The target is bL9c, a protein of the large subunit of the chloroplast ribosome, here from flowering plants of the group Mesangiospermae. The chain may be only one domain of it.

Target sequence: MVILTEDVEELGRKGDSLKVRAGFYRNFLLPKGKAQLLTPEVLKEMQLEQERIEAEKQRVKEEAQQLARVFETIGAFKHFADSFALIGSVTAQDLVDIIKSQLNRDVDKRLVTVPEIREVGEYAAEIKLHPDVTARVRLNVFAK

The binder is a nanobody, a single antibody domain that usually meets its target through three loops, CDR1, CDR2 and CDR3. Its residues are numbered straight along the chain, not by an antibody scheme.

Starting binder sequence: EVQLVESGGGLVQAGGSLRLSCVASGITLRDSALAWYRQPPGNERDWVATIAGSIIAYADSVKGRFTVSRDNAKNTLYLQMNSLEPEDTATYYCWDNDHRIWGQGTLVTVSS

This is the structural model for those sequences.
């Protein structure tokens, strides 16, 4: 069993593990730096790295879930529309600014979805915090 | 019995300080999203502050004056309120978002 250290035409991609004849490994793959033996030590290192990667993915998701829970506890973000000129112009950037003010957090406005707002009332916006985590944010729009 | 009990409310002069406590029994606060709300007389309950893990958030009206914290060893949520104003007069409630339970409230009155 060997693991490829680079892509090898007609054999596999970098990182694939496969059985090869000892002569092929010894005379072709090893001298050209295209593979190494899949020893118990290499296998252990690969398993530890996979565990680290999965732990980091889970950590990022958990942070996003915590932030979504924070949004859930906020009753509603308040937005004051100034005259008719501001009604219907509530944007993702307006919500980003409110979030920065109340949560001291920077949010990419491209991840924020704000419904069309034409009059005062209560609305729901969405923030995609992670591929599997979307926060629902209540927004109350008032006249000044 | 599962309950949250707030304490530390009272009458204070404007500019003064109070520290509210919310002690949980029957549940553990350690990993919960926890919040403080307040209900001014004759008004709806308004969000004040939230703590969840390392994330802390404040309503604009209290930012810089109030500090939320948690002591996991004492199973207690705190709200330190400084530079109190008459507008801060309200019944203050703690909320455990994960267990969906309210405290009974503690009254804070700020006189001018």
């Amino acid at each position: 069993m060997v693991i490829l250290t680079e892509d090898v035409e007609e054999l596999g991609r970098k990182g694939d593990s496969l059985k090869v004849r000892a002569g092929f490994y010894r005379n072709f793959l090893l001298p050209k730096g295209k593979a190494q033996l899949l020893t118990p030590e290499v296998l252990k290192e690969m398993q530890l790295e996979q565990e680290r990667i999965e732990a980091e993915k889970q950590r990022v998701k958990e942070e996003a879930q915590q932030l979504a829970r924070v949004f859930e506890t906020i009753g509603a973000f308040k937005h004051f529309a100034d005259s008719f000129a501001l009604i219907g112009s509530v944007t993702a950037q307006d919500l980003v600014d409110i979030i920065k003010s109340q949560l001291n957090r920077d949010v990419d406005k491209r991840l924020v979805t704000v419904p069309e707002i034409r009059e005062v009332g209560e609305y729901a916006a969405e923030i995609k915090l992670h591929p599997d985590v979307t926060a629902r944010v209540r927004l109350n729009v008032f006249a000044k | 019995e599962v309950q949250l009990v707030e304490s530390g409310g009272g009458l204070v002069q404007a500019g003064g300080s109070l520290r509210l406590s919310c002690v949980a029994s029957g549940i553990t606060l350690r990993d919960s999203a926890l919040a403080w709300y307040r209900q001014p007389p004759g008004n709806e309950r308004d969000w004040v502050a939230t703590i969840a893990g390392s994330i802390i958030a404040y309503a604009d009206s209290v930012k810089g004056r109030f500090t939320v914290s948690r002591d996991n060893a004492k199973n207690t949520l705190y709200l330190q309120m400084n530079s109190l104003e008459p507008e801060d007069t309200a019944t203050y409630y703690c909320w455990d978002n994960d267990h969906r339970i309210w405290g009974q409230g503690t009254l804070v009155t700020v006189s001018s």

No experiment stands behind what follows: the structures and the effects on binding are all computed by a model.

The site lies mostly on two helical stretches of the target. One runs from Gln66 to Ile74 and offers a mixed surface: greasy Leu67, Val70 and Ile74, positively charged Arg69, negatively charged Glu72 and small, polar Thr73. The other contributes Ser101, Gln102 and Leu103. In the starting model, binder Thr50 and Ile55 in CDR2 rested on the greasy part of the first stretch, and Thr50 also hydrogen-bonded to target Thr73. In CDR3, binder Asp98 formed a salt bridge with target Arg69, while Asn97 hydrogen-bonded to target Glu72. Binder Asp60 and Lys63, in the framework beside CDR2, reached Ser101. This binder was the first current lead.

The first round tried Ala35→Thr/Thr50→Phe. As for this pair, the binder ended up with far worse predicted binding, so the lead stood. Binder Ala35, in CDR1, had rested on target Thr73, and Thr50 had touched Val70 and Thr73 while hydrogen-bonding to Thr73. With both replaced, the model no longer placed either side chain reliably. Phenylalanine is larger than threonine and cannot make its side-chain hydrogen bond, which may have contributed, but the two replacements cannot be separated.

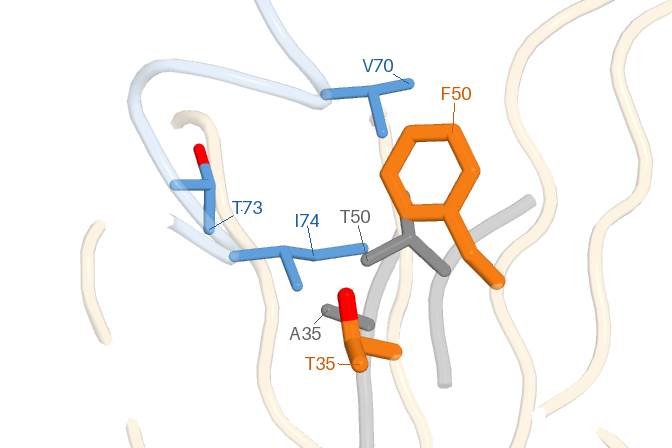
Close-up of Thr50→Phe and Ala35→Thr, with the old side chains in gray, the new ones in orange and target residues Val70, Thr73 and Ile74 in blue. Only one of the repeated predictions is pictured each time, with dashes for its possible hydrogen bonds; a bond that most other predictions lack is treated as absent in the text.

The next round tried Asp31→Arg/Asn97→Ser. Following these replacements, the target was predicted to be bound better than by the current lead, and both were carried forward. In CDR1, residue 31 had given a backbone hydrogen bond to target Arg69; as arginine it only grazed Gln66 and Arg69. In CDR3, residue 97 gave up its hydrogen bond to Glu72 and kept light contact with Arg69, Glu72 and Thr73. Binder Asp98 now lay against Arg69 as well, but contacts from Ile55, Ala57 and Asp60 dropped out. On balance, the contacts do not explain the gain.

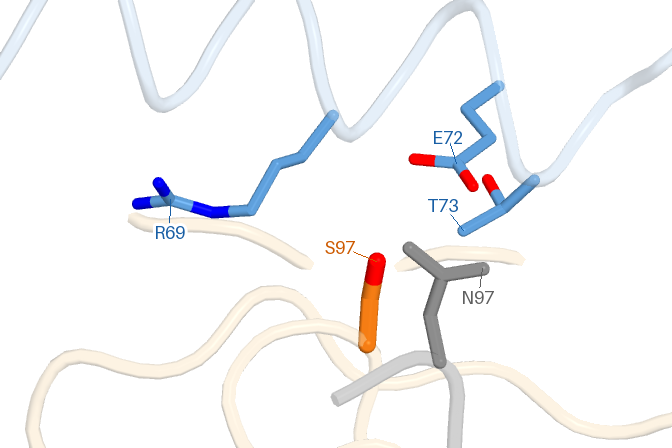
Close-up of Asn97→Ser, with target residues Arg69, Glu72 and Thr73.

Ile55→Trp/Arg100→Tyr came next. Predicted affinity for this variant went down sharply, and the lead was kept. Binder Ile55 had sat against target Leu67, Val70 and Arg105. Tryptophan held those contacts, added Gln66 and hydrogen-bonded to the backbone of Glu63. In CDR3, however, Arg100 had formed a salt bridge with target Glu72, and the tyrosine in its place found no lasting partner. Losing a positive charge opposite Glu72 is a plausible part of the cost, though the tryptophan may share the blame.

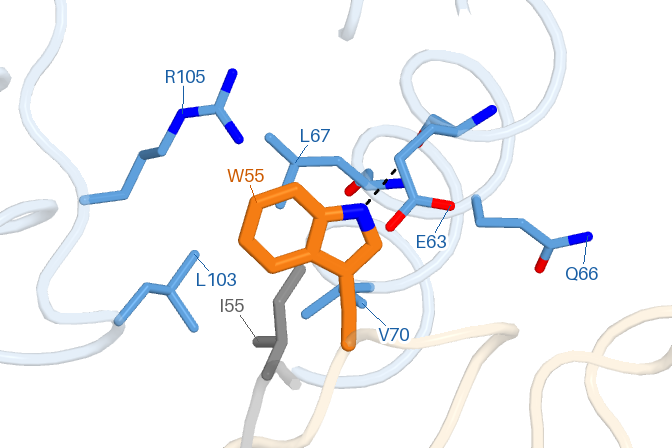
Close-up of Ile55→Trp, with target residues Glu63, Gln66, Leu67, Val70, Leu103 and Arg105.

A related pair followed, Ile55→Val/Arg100→Tyr. Seemingly, this variant's affinity for the target was lower than the current lead's, by the model's estimate, though the drop was not as steep as in the previous round. The lead did not change. Valine, a slightly smaller greasy side chain, still rested on Leu67 and Val70 and picked up Gln66, but lost Arg105. Tyrosine again left Glu72 without its charged partner. Since tyrosine was common to both rounds, the comparison suggests that valine suits position 55 better than tryptophan does; it does not show how valine compares with isoleucine.

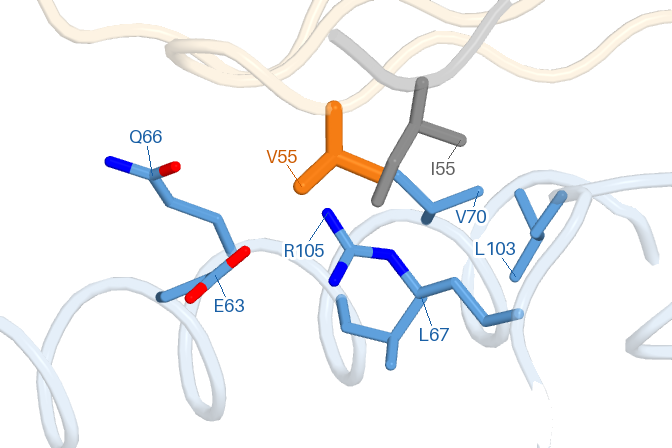
Close-up of Ile55→Val, with target residues Glu63, Gln66, Leu67, Val70, Leu103 and Arg105.

Consider Ala33→Phe/Ala57→Pro. Relative to the current lead, the predicted affinity of this binder was greatly lowered, and neither replacement was kept. Both new side chains made more contact than the alanines they replaced: Phe33, in CDR1, lay against target Gln66, Arg69 and Val70, and Pro57, in CDR2, against Leu103. Their neighbors paid for it. Binder Ala35 lost Thr73, Thr50 lost Val70 and Ile55 lost Leu67. One reading is that the added bulk disturbed a fit that was already close, but which replacement did so is unknown.

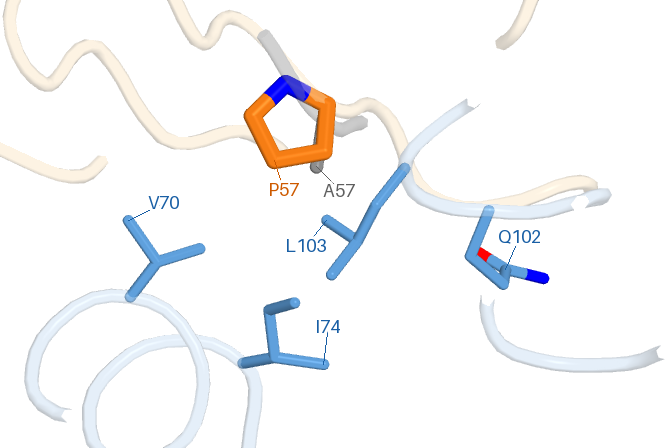
Close-up of Ala57→Pro, with target residues Val70, Ile74, Gln102 and Leu103.

Thr50→His/Gly53→Tyr, both in CDR2, were tried together. This variant's affinity probably sank far below the current lead's, according to the model, and the lead remained. Thr50 had been touching target Val70 and hydrogen-bonding to Thr73, while Gly53 had only brushed Gln66. Neither new side chain was given a dependable position. Both are much larger than the originals, so crowding is a reasonable suspicion, but no more than that.

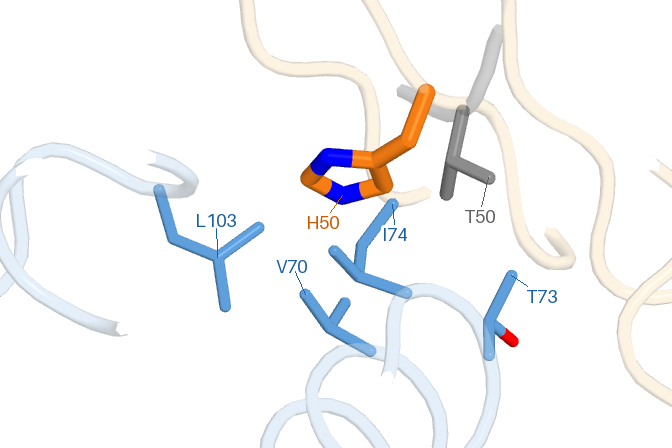
Close-up of Thr50→His, with target residues Val70, Thr73, Ile74 and Leu103.

The next pair was Ala52→Pro/Arg100→Lys. As for these replacements, the binder ended up with far worse predicted binding, and they were dropped. Binder Ala52, in CDR2, had rested on target Gln66, and Arg100 had its salt bridge with Glu72. The model was unsure of both positions afterwards. Lysine keeps the positive charge, so lost charge cannot be the explanation here. Proline restricts the backbone and may have upset the loop, though the pair leaves that unproven.

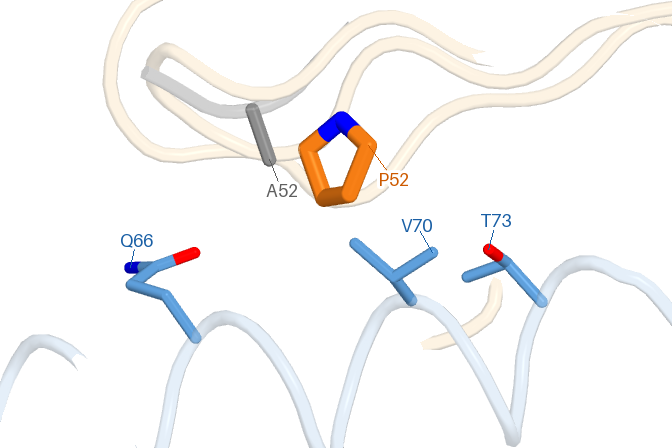
Close-up of Ala52→Pro, with target residues Gln66, Val70 and Thr73.

Then came Asp98→Asn/Arg100→Ile, both in CDR3. Following these replacements, the target was predicted to be bound far worse than by the current lead, which stayed in place. Asp98 had paired with target Arg69 and Arg100 with target Glu72. Asparagine and isoleucine carry no charge, and neither kept a lasting contact. A few new contacts appeared elsewhere, including binder Trp95 against Thr73, but they evidently did not compensate. The likely reason is the loss of both charge pairs at once.

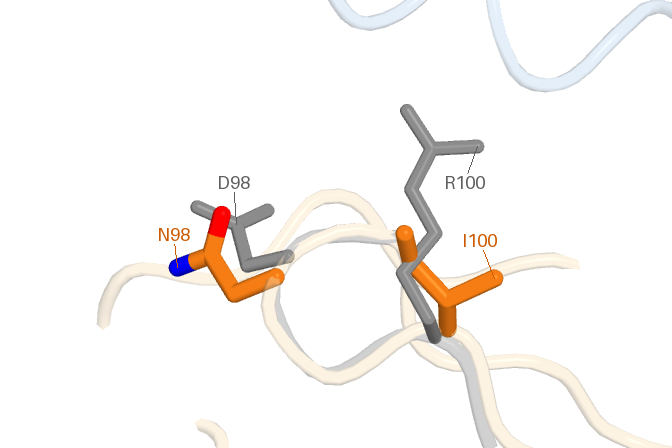
Close-up of Asp98→Asn and Arg100→Ile, with the earlier binder laid onto the new pose and no target residue close enough to be drawn.

Ser97→Tyr/Asp98→Arg took up the same loop. Predicted affinity for this variant went down, and the lead was retained. Tyr97 turned serine's light touch into fuller contact with target Arg69, Glu72 and Thr73. Arg98, however, lost the salt bridge with Arg69, as expected when two positive charges face each other, and binder Arg100 lost its bridge to Glu72. The extra contact from tyrosine apparently did not make up for the lost charge pairing.

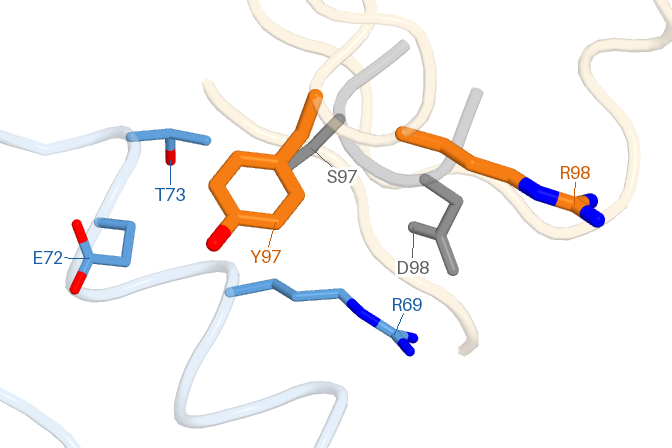
Close-up of Ser97→Tyr and Asp98→Arg, with target residues Arg69, Glu72 and Thr73.

Thr50→Arg/Arg100→Asn was the next combination. Seemingly, this variant's affinity for the target was much lower than the current lead's, as the model saw it, and nothing was carried forward. The replacements put at risk threonine's hydrogen bond to target Thr73 and arginine's salt bridge with Glu72, and the model could place neither new side chain with any certainty. Arginine is long and charged where a small side chain had faced greasy Val70, which may have hurt, but uncharged asparagine could equally be responsible.

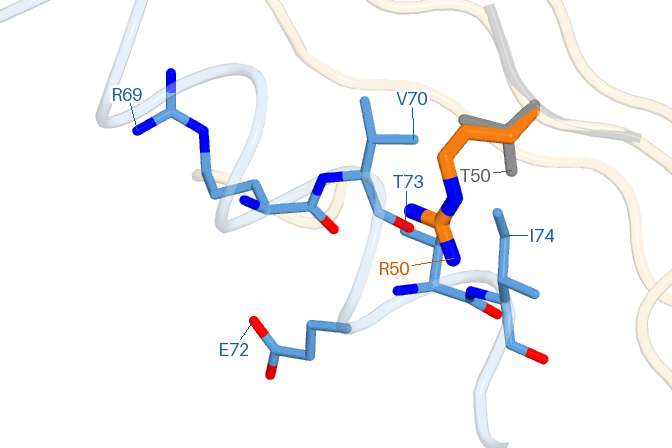
Close-up of Thr50→Arg, with the variant laid onto the earlier design's pose and target residues Arg69, Val70, Glu72, Thr73 and Ile74.

Consider Ser32→His/Ala52→Leu. Relative to the current lead, the predicted affinity of this binder was raised, and both replacements joined the lead. His32, in CDR1, gained only a faint contact with target Arg69. Leu52, in CDR2, reached further than alanine had, covering Arg69 and Val70 as well as Gln66. Elsewhere, binder Asp46 formed a salt bridge with target Lys78, while Ala35 and Trp47 lost Thr73. Leucine's larger greasy surface is the likelier contributor, though the pair was never split.

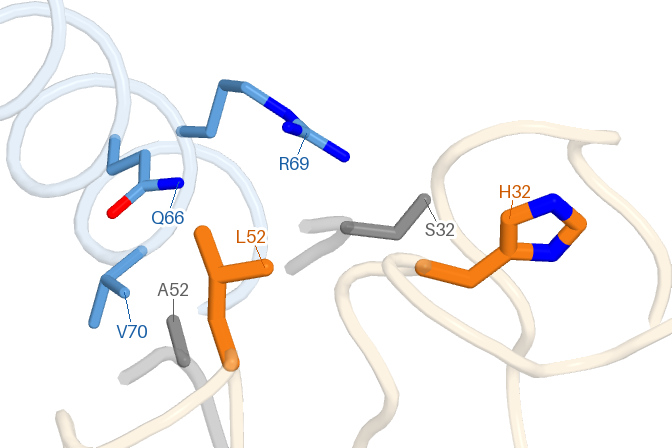
Close-up of Ala52→Leu and Ser32→His, with target residues Gln66, Arg69 and Val70.

Tyr58→Ser/Ser97→Leu followed. This variant's affinity probably rose above the current lead's, by the model's reckoning, and it became the new lead. In CDR2, residue 58 kept its backbone-to-backbone hydrogen bond with target Gln102, which does not depend on the side chain. In CDR3, Leu97 replaced a light touch on Thr73 with solid contact across Arg69, Glu72 and Thr73. Binder Trp47 and Asp60 also gained contacts with Gln102. The added greasy surface at position 97 may have helped, but part of the gain could belong to Ser58.

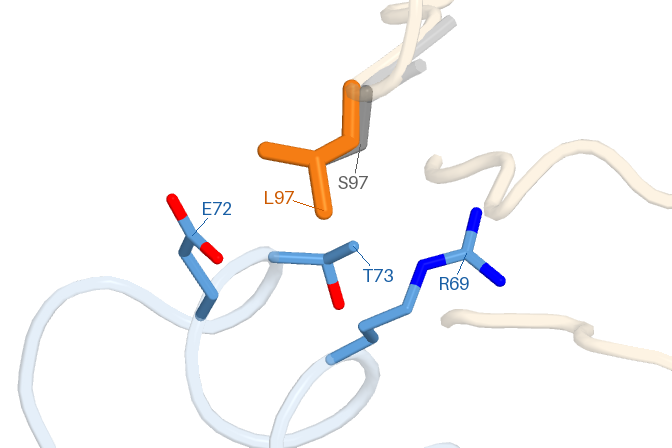
Close-up of Ser97→Leu, with target residues Arg69, Glu72 and Thr73.

The following round paired His32→Gln/Thr50→His. As for these replacements, the binder ended up with far worse predicted binding, and the lead was unchanged. His32 had barely met target Arg69, whereas Thr50 had touched Val70 and Thr73 and hydrogen-bonded to Thr73. The model settled on no trustworthy position for either new residue. Because Thr50 had been doing more at the interface, its loss is the likelier cause, without being proven.

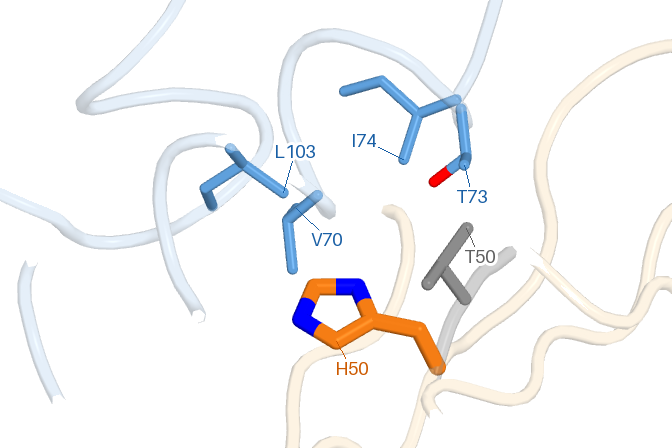
Close-up of Thr50→His, with target residues Val70, Thr73, Ile74 and Leu103.

Ile55→Val/Ala57→Pro returned to CDR2. Following these replacements, the target was predicted to be bound far worse than by the current lead, so they were set aside. Val55 kept target Val70 but lost Gln66, while Pro57 held Leu103 and added Val70. Around them, binder Thr50 lost Val70, and the backbone hydrogen bonds from Ser58 and Asp60 to Gln102 disappeared. Proline's rigidity may have disturbed this stretch, though valine changed alongside it.

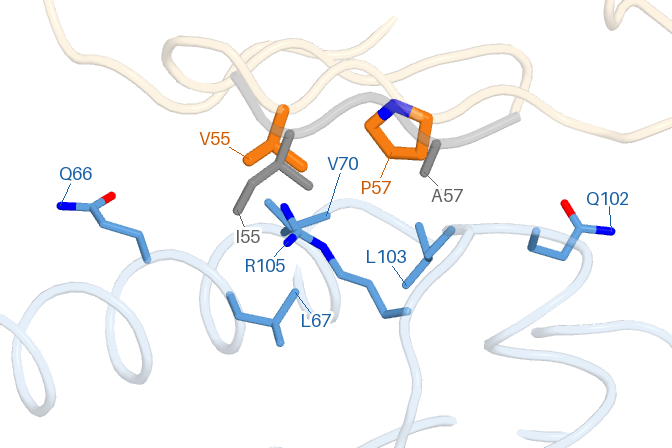
Close-up of Ile55→Val and Ala57→Pro, with target residues Gln66, Leu67, Val70, Gln102, Leu103 and Arg105.

Then Ile56→Phe/Leu97→Ser were tried. Predicted affinity for this variant went down, and the lead held. Phe56, in CDR2, touched target Gln102 and Leu103 as lightly as isoleucine had. Ser97 kept only a slight contact with Thr73, giving up Arg69 and Glu72, and binder Arg100 lost its salt bridge with Glu72. The smaller, polar serine offers less surface, which probably mattered, though Phe56 cannot be cleared.

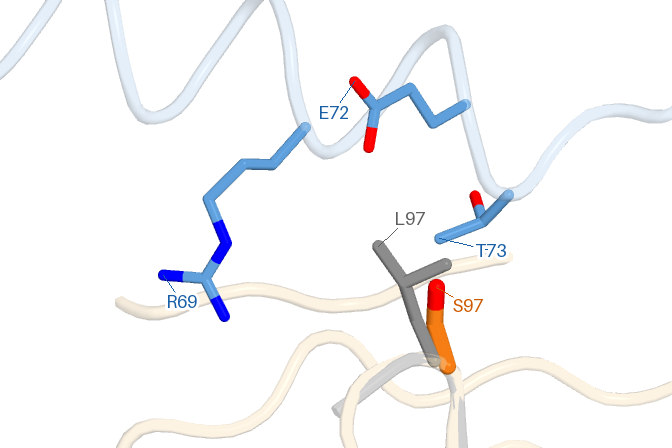
Close-up of Leu97→Ser, with target residues Arg69, Glu72 and Thr73.

The overall best was therefore the lead that came out of the Tyr58→Ser/Ser97→Leu round. It differs from the starting binder by Asp31→Arg, Ser32→His, Ala52→Leu, Tyr58→Ser and Asn97→Leu, and it is predicted to bind far better.

Final binder sequence: EVQLVESGGGLVQAGGSLRLSCVASGITLRRHALAWYRQPPGNERDWVATILGSIIASADSVKGRFTVSRDNAKNTLYLQMNSLEPEDTATYYCWDLDHRIWGQGTLVTVSS

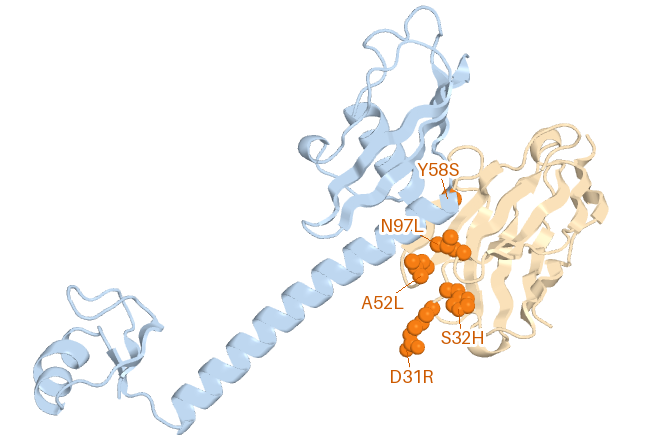
The whole final complex, with the target in pale blue, the binder in pale orange and the side chains that differ from the start as orange spheres.

What does this target want from a binder? The predictions favor a small, hydrogen-bonding threonine at position 50, against target Val70 and Thr73; phenylalanine, histidine and arginine all came with steep predicted losses, each time beside another replacement. They favor medium-sized greasy side chains at 52 and 97. Leucine at 52 covers Gln66, Arg69 and Val70, and leucine at 97 covers Arg69, Glu72 and Thr73. Isoleucine at 55 is the safe choice, since the variants with tryptophan or valine there all fared worse, though never with that change alone.

Charge should be matched to the target. Aspartate at 98 answers Arg69, and arginine at 100 answers Glu72. Every variant that changed either was predicted to be worse, including one that kept a positive charge at 100 as lysine, so charge may not be the whole story there. The final model also pairs Asp46 with Lys78, and uses Asp60 and Lys63 to hold Ser101; none of these three was varied.

The predictions advise against proline at 52 or 57 and added bulk at 33 or 53, again with the caution that partners changed too. The benefits of arginine at 31, histidine at 32 and serine at 58 remain unassigned. The broader lesson is that extra contact at one position is worth little if neighboring contacts or charge pairs are lost in exchange.